# Reshaping a Minibinder Against an SRPBCC Domain, One Change at a Time

## The target and its site

The target was an SRPBCC domain-containing protein, of which the sequence here may be a single domain. Proteins of this superfamily typically enclose a deep, largely hydrophobic pocket.

Target sequence: MQSPLEPIRLAFEVACAAEQAFQTWTERIGAWWPKDHTVTCDPNLHVVIEPWVGGRIFERTPSGVEHAWGEVTTWEPPRRFGYRWHLRRDRSDATDVDIRFVALGASATRVEIEHRGWERLGCEGEVWRGRNFGGWSALLPHFVHAANLGASSRNAARQIGESDGVPGT

The binder was a minibinder of 64 residues.

Starting binder sequence: SDDVSVELLRRGDKLYVRMLGPGLPPFTIEIQAMENDPELVKEFARRNRERLRRLREEIERERQ

Folding the sequences together gives this model.
């Protein structure tokens, strides 16, 4: 039997308010996203998420060169961020990510992630899904640490996670 | 730095991945347990362990 192309569904908790978790993922993505999981692996790159539906998600090198990661499809701070995610090809191989930030209290948030669209990739769907599943497992500890650290300081985020590669892979 | 471990627990339709390490608070990822491929589970654990080691080293460096 073939493996199902079901969405990847992950959930976890962070020790901060939903607003902080949302900002850590979006506004402060460059503070935790590992630099070795980017297109250029440049230790001085900037990651940009344009904060509106249809906004771009990309990395920019110090020389000004931009490499696209995807596009924003849902922007509902502080509770929901969604985006189309390119898999190192053109837009025709994009998948969809939906991230929900569900407040559990003033200092606790459940983060729920759904990553779908593997069926659009034809015969490569299972391979790409497996790669992205592994990618999420390598990425999330950096986010959780950054989100929990931000709650501790309240006034300033101290970035711990640097350099990380292609999202979800 | 000391060893970092990843524990896997399957309960019903969910897989729980608990990350443990000295100086790190416990952290658990809940995954819908549609993943029955042993090789994917092994890779998931390996990548989590590697990333937690990197985080632990950064934390120890900052506590200088």
């Amino acid at each position: 039997m073939q493996s199902p192309l079901e969405p990847i569904r992950l959930a976890f908790e962070v020790a901060c308010a939903a607003e902080q978790a949302f900002q850590t993922w979006t506004e402060r993505i460059g503070a935790w996203w590992p630099k070795d999981h980017t297109v250029t692996c440049d230790p001085n790159l900037h990651v940009v998420i344009e904060p509106w539906v249809g906004g771009r998600i990309f990395e920019r090198t110090p020389s000004g060169v931009e490499h696209a990661w995807g596009e924003v499809t849902t922007w509902e701070p502080p509770r929901r961020f969604g985006y189309r995610w390119h898999l190192r090809r053109d837009r025709s191989d994009a998948t969809d990510v939906d991230i929900r930030f569900v407040a559990l209290g003033a200092s606790a948030t459940r983060v729920e992630i759904e990553h779908r669209g593997w069926e659009r990739l034809g015969c490569e769907g299972e391979v790409w899904r497996g790669r992205n599943f592994g990618g999420w497992s390598a990425l999330l500890p950096h986010f959780v640490h950054a989100a929990n650290l931000g709650a501790s300081s309240r006034n300033a985020a101290r970035q711990i996670g640097e350099s990380d590669g292609v999202p979800g892979t | 730095s000391d060893d970092v471990s990843v524990e896997l627990l399957r309960r019903g339709d969910k897989l729980y991945v608990r990350m443990l390490g000295p100086g790190l608070p416990p952290f658990t990822i809940e995954i819908q347990a549609m993943e029955n491929d042993p090789e994917l589970v092994k890779e998931f654990a390996r990548r989590n362990r590697e990333r937690l080691r990197r985080l632990r080293e950064e934390i120890e460096r900052e506590r200088q």

The structures and the verdicts on binding below were all computed, not measured, and whether any of these designs really binds is unknown.

The site combined three kinds of surface. A target helix offered a mostly nonpolar face, including Phe133, Ala138, Leu140 and Pro141, with His142 and His145 towards one end. A target strand, Arg9 to Phe12, presented an exposed edge, with Arg110 nearby. A loop added the acidic Asp36.

The starting binder met these with two elements. Its third strand ran alongside the target strand: Glu30 and Gln32 paired backbone to backbone with target Ala11 and Arg9, while Phe27, Ile29 and Ile31 pressed against nonpolar residues. Its helix lay against the target helix through Leu40, Phe44, Leu52, Leu55 and Ile59, and Arg51 and Arg54 formed salt bridges with target Asp36.

## Ile29 to Phe

Ile29 sat in the binder's third strand, where it touched target Leu10 and Leu140. The change replaced a branched aliphatic side chain with a larger aromatic one. Once Phe29 was introduced, the binder became a much weaker one by prediction, and the starting design remained the working design. The model could not place this complex with any certainty, so no new contacts can be read from it. The extra bulk may have been hard to fit between the two leucines.

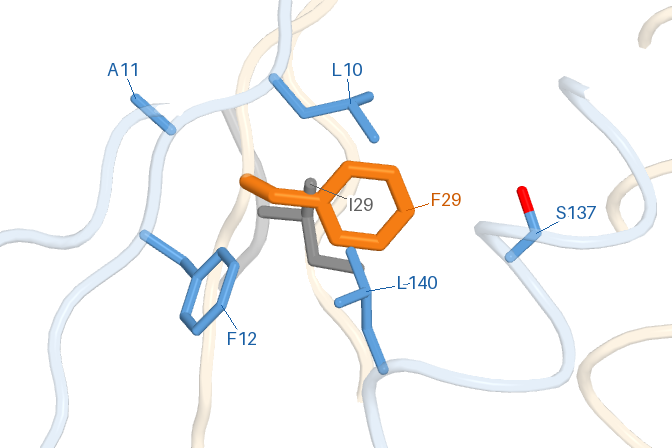
Close-up of binder Ile29 to Phe near target Leu10, Phe12 and Leu140, with the old side chain gray, the new one orange and the target's residues blue. Dashes in these pictures mark polar contacts in a single prediction; the text goes by what most predictions agree on, which may be fewer bonds.

## Met19 to Ala

Met19 lay in the binder's second strand and made no steady contact with the target. The change trimmed a long, flexible side chain to a methyl group. On this prediction, Met19 to Ala would make binding stronger, and Ala19 was carried forward. Ala19 touched nothing either. Elsewhere, the Arg47 side chain gained a hydrogen bond to the backbone of target Gly134, while Asn48 lost its contact with Ser137 and Arg51 its hydrogen bond to His37. These scattered shifts do not clearly explain the gain.

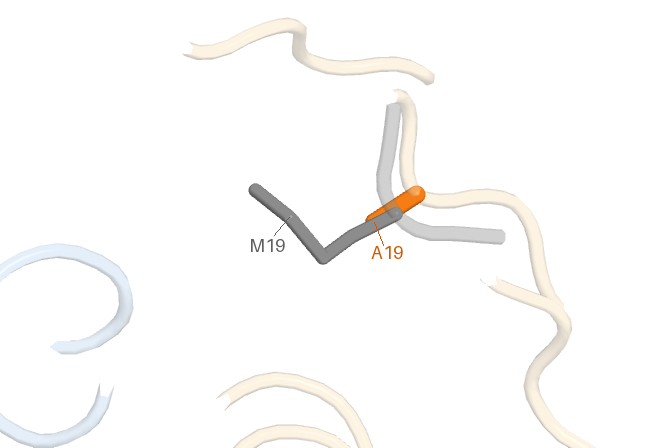
Close-up of binder Met19 to Ala, with no target residue close enough to be drawn.

## Asn36 to Glu, Arg51 to Asn, Arg54 to His and Glu62 to Arg

This variant made four changes together. Asn36, in a loop, and Glu62, late in the helix, had no steady target contact. Arg51 and Arg54, in the helix, both formed salt bridges with target Asp36, and Arg51 also lay against Ala138, Pro141 and His142. Checked in silico, the group looked like a binder downgrade, and the working design stayed as it was. Glu36 did gain a salt bridge with target Arg129 and contact with Phe133, but Asn51 kept only Ala138, and His54 and Arg62 touched nothing steadily. The whole pose shifted, so the loss cannot be assigned to any one change.

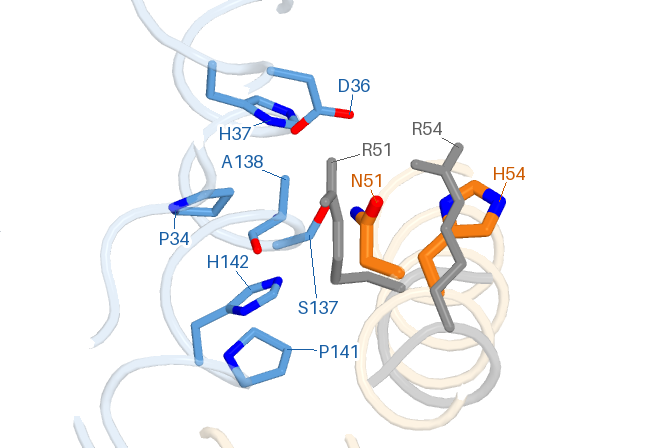
Close-up of binder Arg51 to Asn and Arg54 to His near target Asp36, His37, Ala138 and Pro141.

## Arg63 to Glu

Arg63 sat near the end of the helix, without a steady contact on the target. The change reversed its charge. The predicted effect of Arg63 to Glu on binding was strongly detrimental, and Arg63 was kept. The complex was no longer modelled with confidence. Since the old residue had touched nothing, the contacts leave the reason open.

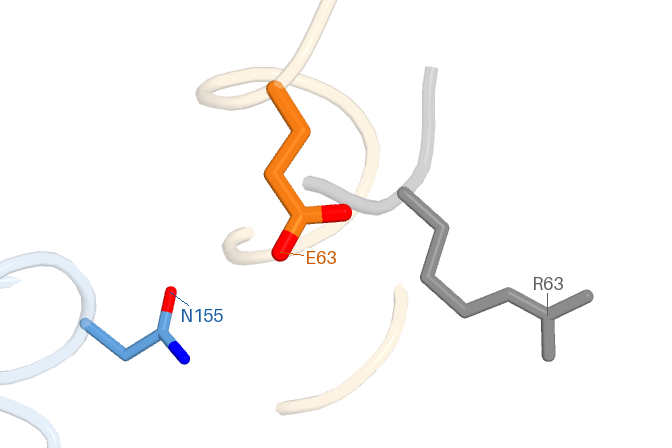
Close-up of binder Arg63 to Glu, laid onto the earlier design's pose, with target Asn155 drawn.

## Glu58 to Arg

Glu58, one turn earlier in the helix, also lacked a steady target contact. Here the charge was reversed in the other direction, from negative to positive. Once Arg58 was introduced, the binder became a far weaker one by prediction, and Glu58 stayed. Again the model gave no trustworthy arrangement of the two chains, and the contacts offer no explanation.

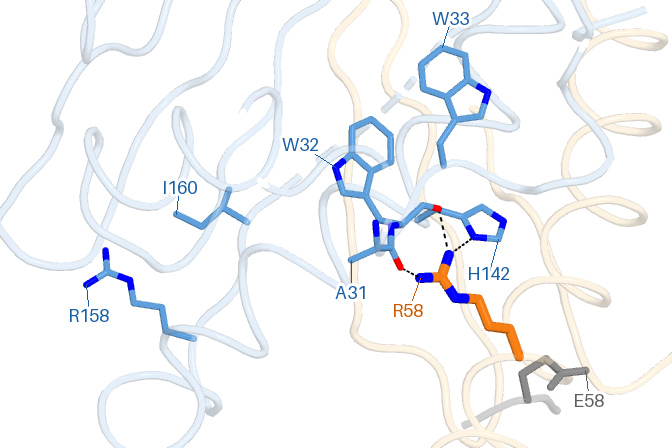
Close-up of binder Glu58 to Arg near target Trp32, Trp33, His142 and Arg158.

## Arg51 to Thr

Arg51 was taken up again, this time alone. In the working design it formed a salt bridge with target Asp36 and lay against Ala138, Pro141 and His142. Threonine is much smaller and uncharged. On this prediction, Arg51 to Thr would make binding stronger, and Thr51 joined the working design. Thr51 kept its contacts with Ala138 and Pro141. The salt bridge from Arg54 to Asp36 disappeared as well, while Phe27 gained Phe12 and Leu140, and the backbone of Met34 gained a hydrogen bond to Gln2. A compact side chain with a methyl group probably suited this largely nonpolar patch better than a long charged one.

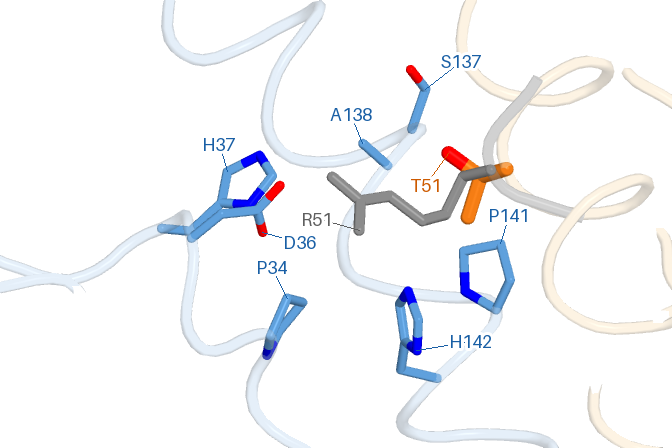
Close-up of binder Arg51 to Thr near target Asp36, His37, Ala138 and Pro141.

## Ile29 to Phe, in the current working design

The first change was tried again in the new background, where Ile29 touched target Leu10. Checked in silico, Ile29 to Phe looked like a binder downgrade, and Ile29 was retained. Phe29 reached Phe12, Leu140 and Pro141 but no longer Leu10. Phe27 lost its contacts with Phe12 and Leu140, and Met34 its hydrogen bond to Gln2. The larger ring seems to have taken up surface that its neighbor Phe27 had been using.

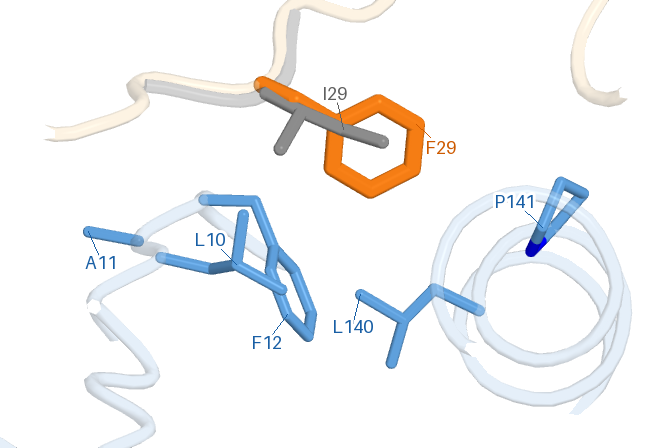
Close-up of binder Ile29 to Phe near target Leu10, Phe12, Leu140 and Pro141.

## Ile29 to Phe, Phe44 to Ile, Arg47 to Ser and Asn48 to Leu

The same strand change was now combined with three in the helix. Ile29 touched target Leu10. Phe44 lay against Leu10, Phe133 and Ser137, with a backbone hydrogen bond to Ser137. Arg47 contacted Gly134 and hydrogen-bonded to its backbone, and Asn48 hydrogen-bonded to the backbone of Ser137. The predicted effect of the four changes on binding was favorable, and all four were carried forward. Phe29 now rested on Leu10, Ile44 on Phe133 and Leu48 on Ser137, while Ser47 hydrogen-bonded to the backbone of Gly134 and Ala138. Phe44 had shared Leu10 with residue 29, so the smaller Ile44 may have made room for Phe29. No variant separated the four, so the credit belongs to the group.

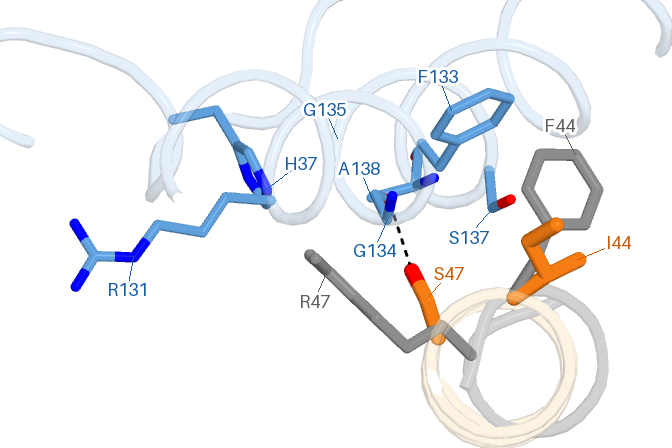
Close-up of binder Arg47 to Ser and Phe44 to Ile near target Phe133, Gly134, Ser137 and Ala138.

## Ile59 to Phe

Ile59, towards the end of the helix, lay against target His145. Once Phe59 was introduced, the binder was predicted to become neither tighter nor weaker, and Ile59 was kept. Phe59 touched the same histidine. Either nonpolar side chain apparently served there.

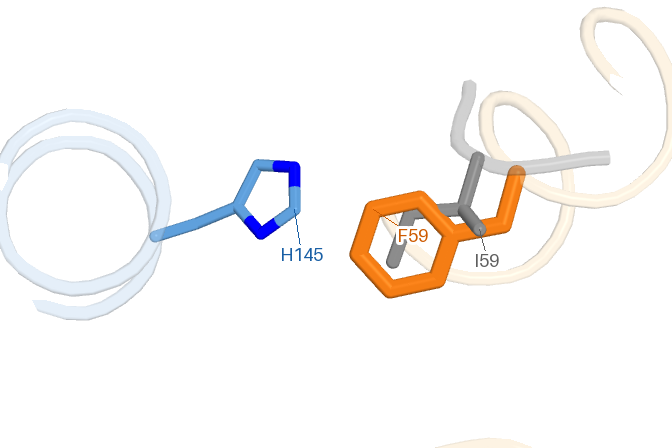
Close-up of binder Ile59 to Phe near target His145.

## Phe29 to Leu

Phe29, in the third strand, touched target Leu10. Leucine is smaller and not aromatic. On this prediction, Phe29 to Leu would make binding no different, and Phe29 stayed. Leu29 held Leu10 and added Phe12; Met34 gained Phe133, while Glu43 lost Gly134. In this background the position seemed to need a nonpolar side chain more than an aromatic one.

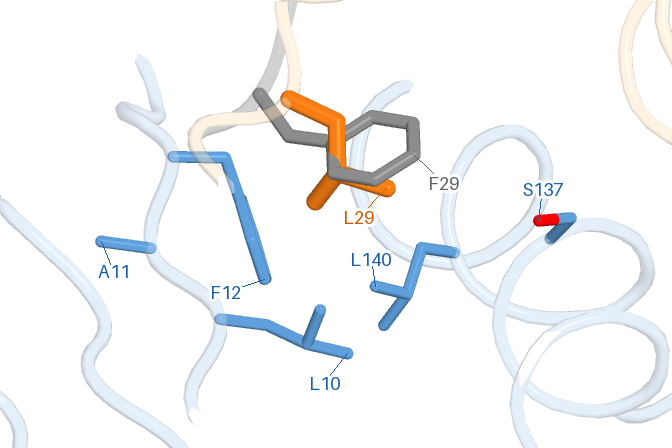
Close-up of binder Phe29 to Leu near target Leu10, Phe12 and Leu140.

## Glu30 to Arg, Glu35 to Phe, Glu43 to Val and Leu52 to Phe

Four positions changed at once. Glu30 paired through its backbone with target Ala11 and formed a salt bridge with Arg110. Glu35, in a loop, touched Met1; Glu43 and Leu52, in the helix, touched Gly134 and Pro141. Checked in silico, the group looked like a binder downgrade, and none of it was kept. Arg30 held the backbone pairing but brought a positive charge close to Arg110. Phe35 moved to Gln2, Val43 made only marginal contact, and Phe52 lost Pro141. The clash of like charges is a plausible contributor, but the variant does not isolate it.

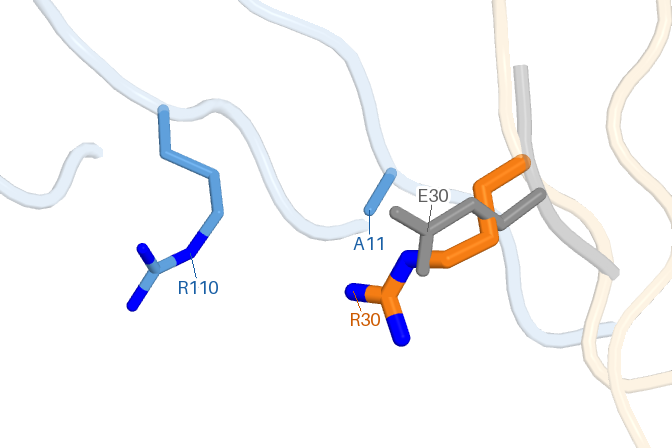
Close-up of binder Glu30 to Arg near target Ala11 and Arg110.

## Glu62 to Ala

Glu62, near the end of the helix, made only a fleeting contact with target His145. The predicted effect of Glu62 to Ala on binding was neutral, and Glu62 was kept. Ala62 had no steady contact, which fits a side chain that had contributed little.

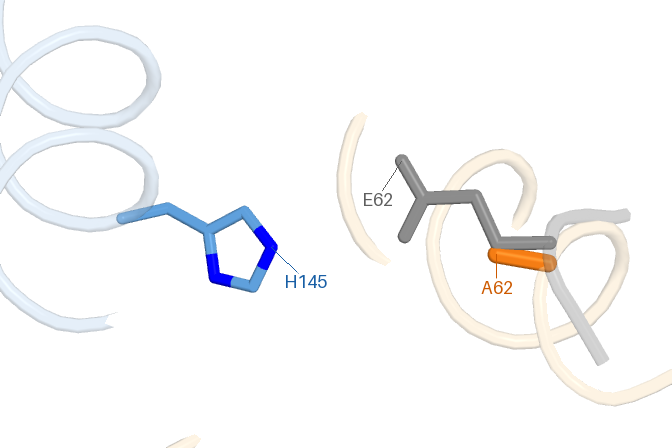
Close-up of binder Glu62 to Ala near target His145.

## Ser47 to Leu

Ser47, in the helix, lay against target Gly134 and hydrogen-bonded to the backbone of Gly134 and Ala138. Once Leu47 was introduced, the binder became a weaker one by prediction, and Ser47 remained. Leu47 still touched Gly134, but a leucine side chain cannot form hydrogen bonds, and that loss probably mattered.

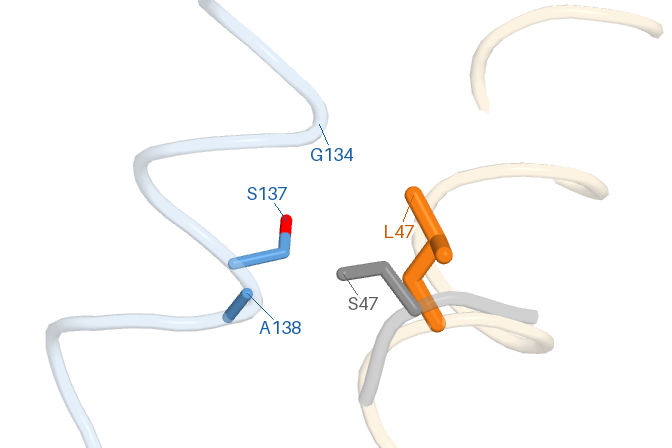
Close-up of binder Ser47 to Leu near target Gly134, Ser137 and Ala138.

## Glu30 to Met

Glu30 was now changed alone. It paired with target Ala11 through the backbone and formed a salt bridge with Arg110. On this prediction, Glu30 to Met would make binding no different, and Glu30 stayed. Met30 kept the backbone pairing and gave up the salt bridge, which suggests that the charge itself was dispensable.

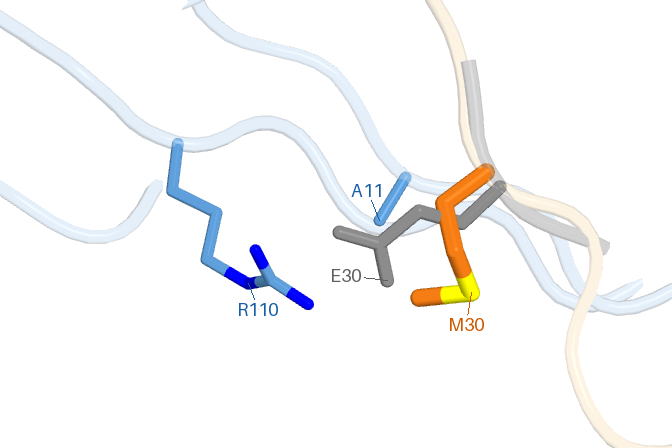
Close-up of binder Glu30 to Met near target Ala11 and Arg110.

## Glu30 to Asp

Aspartate keeps the negative charge of Glu30 on a shorter side chain. The starting contacts were the same: backbone pairing with target Ala11 and a salt bridge with Arg110. Checked in silico, Glu30 to Asp looked like a severe binder downgrade, and Glu30 was kept. Asp30 lost both interactions and only grazed Ala11 and Phe12, while Phe29 moved from Leu10 to Leu140 and Pro141. As Met30 had managed without the salt bridge, the lost backbone pairing was probably the heavier cost.

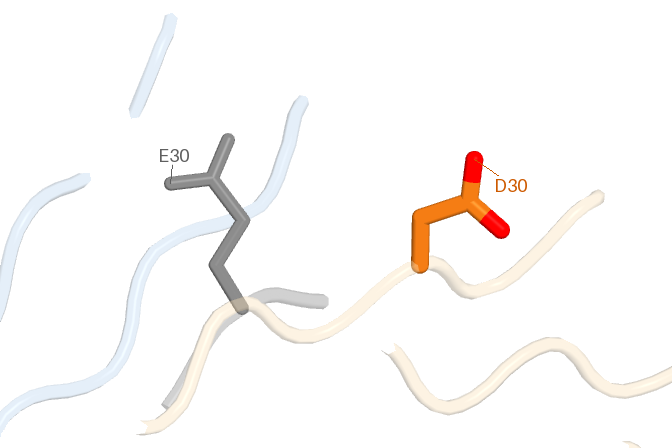
Close-up of binder Glu30 to Asp, with the old binder laid onto the new pose and no target residue close enough to be drawn.

## Ser47 to Arg

This change restored the starting residue at position 47, where Ser47 hydrogen-bonded to the backbone of target Gly134 and Ala138. The predicted effect of Ser47 to Arg on binding was neutral, and Ser47 was kept. Arg47 hydrogen-bonded to His37 instead and still lay against Gly134. One polar contact appears to have stood in for another.

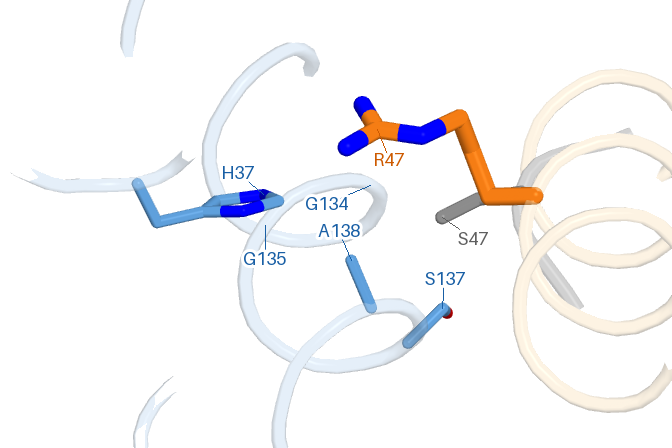
Close-up of binder Ser47 to Arg near target His37, Gly134, Ser137 and Ala138.

## The final design

The best design overall carried Ala19, Phe29, Ile44, Ser47, Leu48 and Thr51, and was predicted to bind far more strongly than the starting design.

Final binder sequence: SDDVSVELLRRGDKLYVRALGPGLPPFTFEIQAMENDPELVKEIARSLRETLRRLREEIERERQ

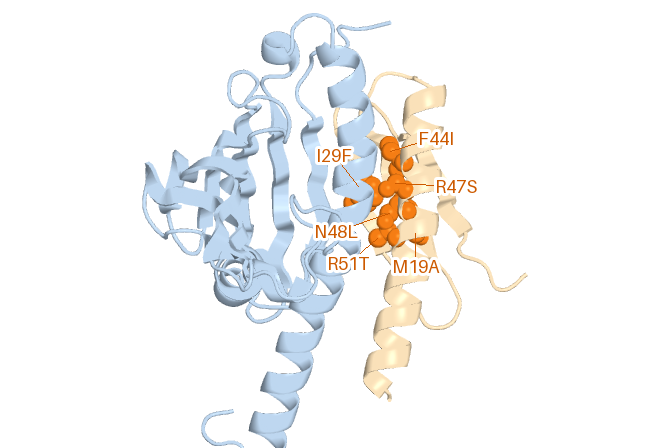
The whole final complex, with the target pale blue, the binder pale orange and the side chains that differ from the start shown as orange spheres.

## What this target wants from a binder

The predictions favored a strand that pairs with the target's edge at Arg9 and Ala11, beside a helix with a mainly nonpolar face. In the strand, position 30 had to preserve the backbone pairing: Glu and Met did so equally well, Asp did not, and Arg appeared only in a losing group. Position 29 wanted a nonpolar side chain whose size suited its neighbors. Phe lost when introduced alone but was accepted alongside the helix changes, where Leu did as well.

In the helix, position 51 favored compact Thr over Arg against Ala138 and Pro141. Position 47 favored a side chain able to hydrogen-bond, Ser or Arg, over Leu. Position 59 accepted Ile or Phe against His145. Leu40, Leu52 and Leu55 supplied further nonpolar contact, though only Leu52 was varied, and only within a group. Ile44 and Leu48 arrived in a winning group, so their separate worth is unknown.

The predictions advise against shortening Glu30, placing a purely nonpolar side chain at position 47, or reversing the charge of Glu58 or Arg63, even though neither of those last two touched the target. A residue outside the interface is not automatically free to change.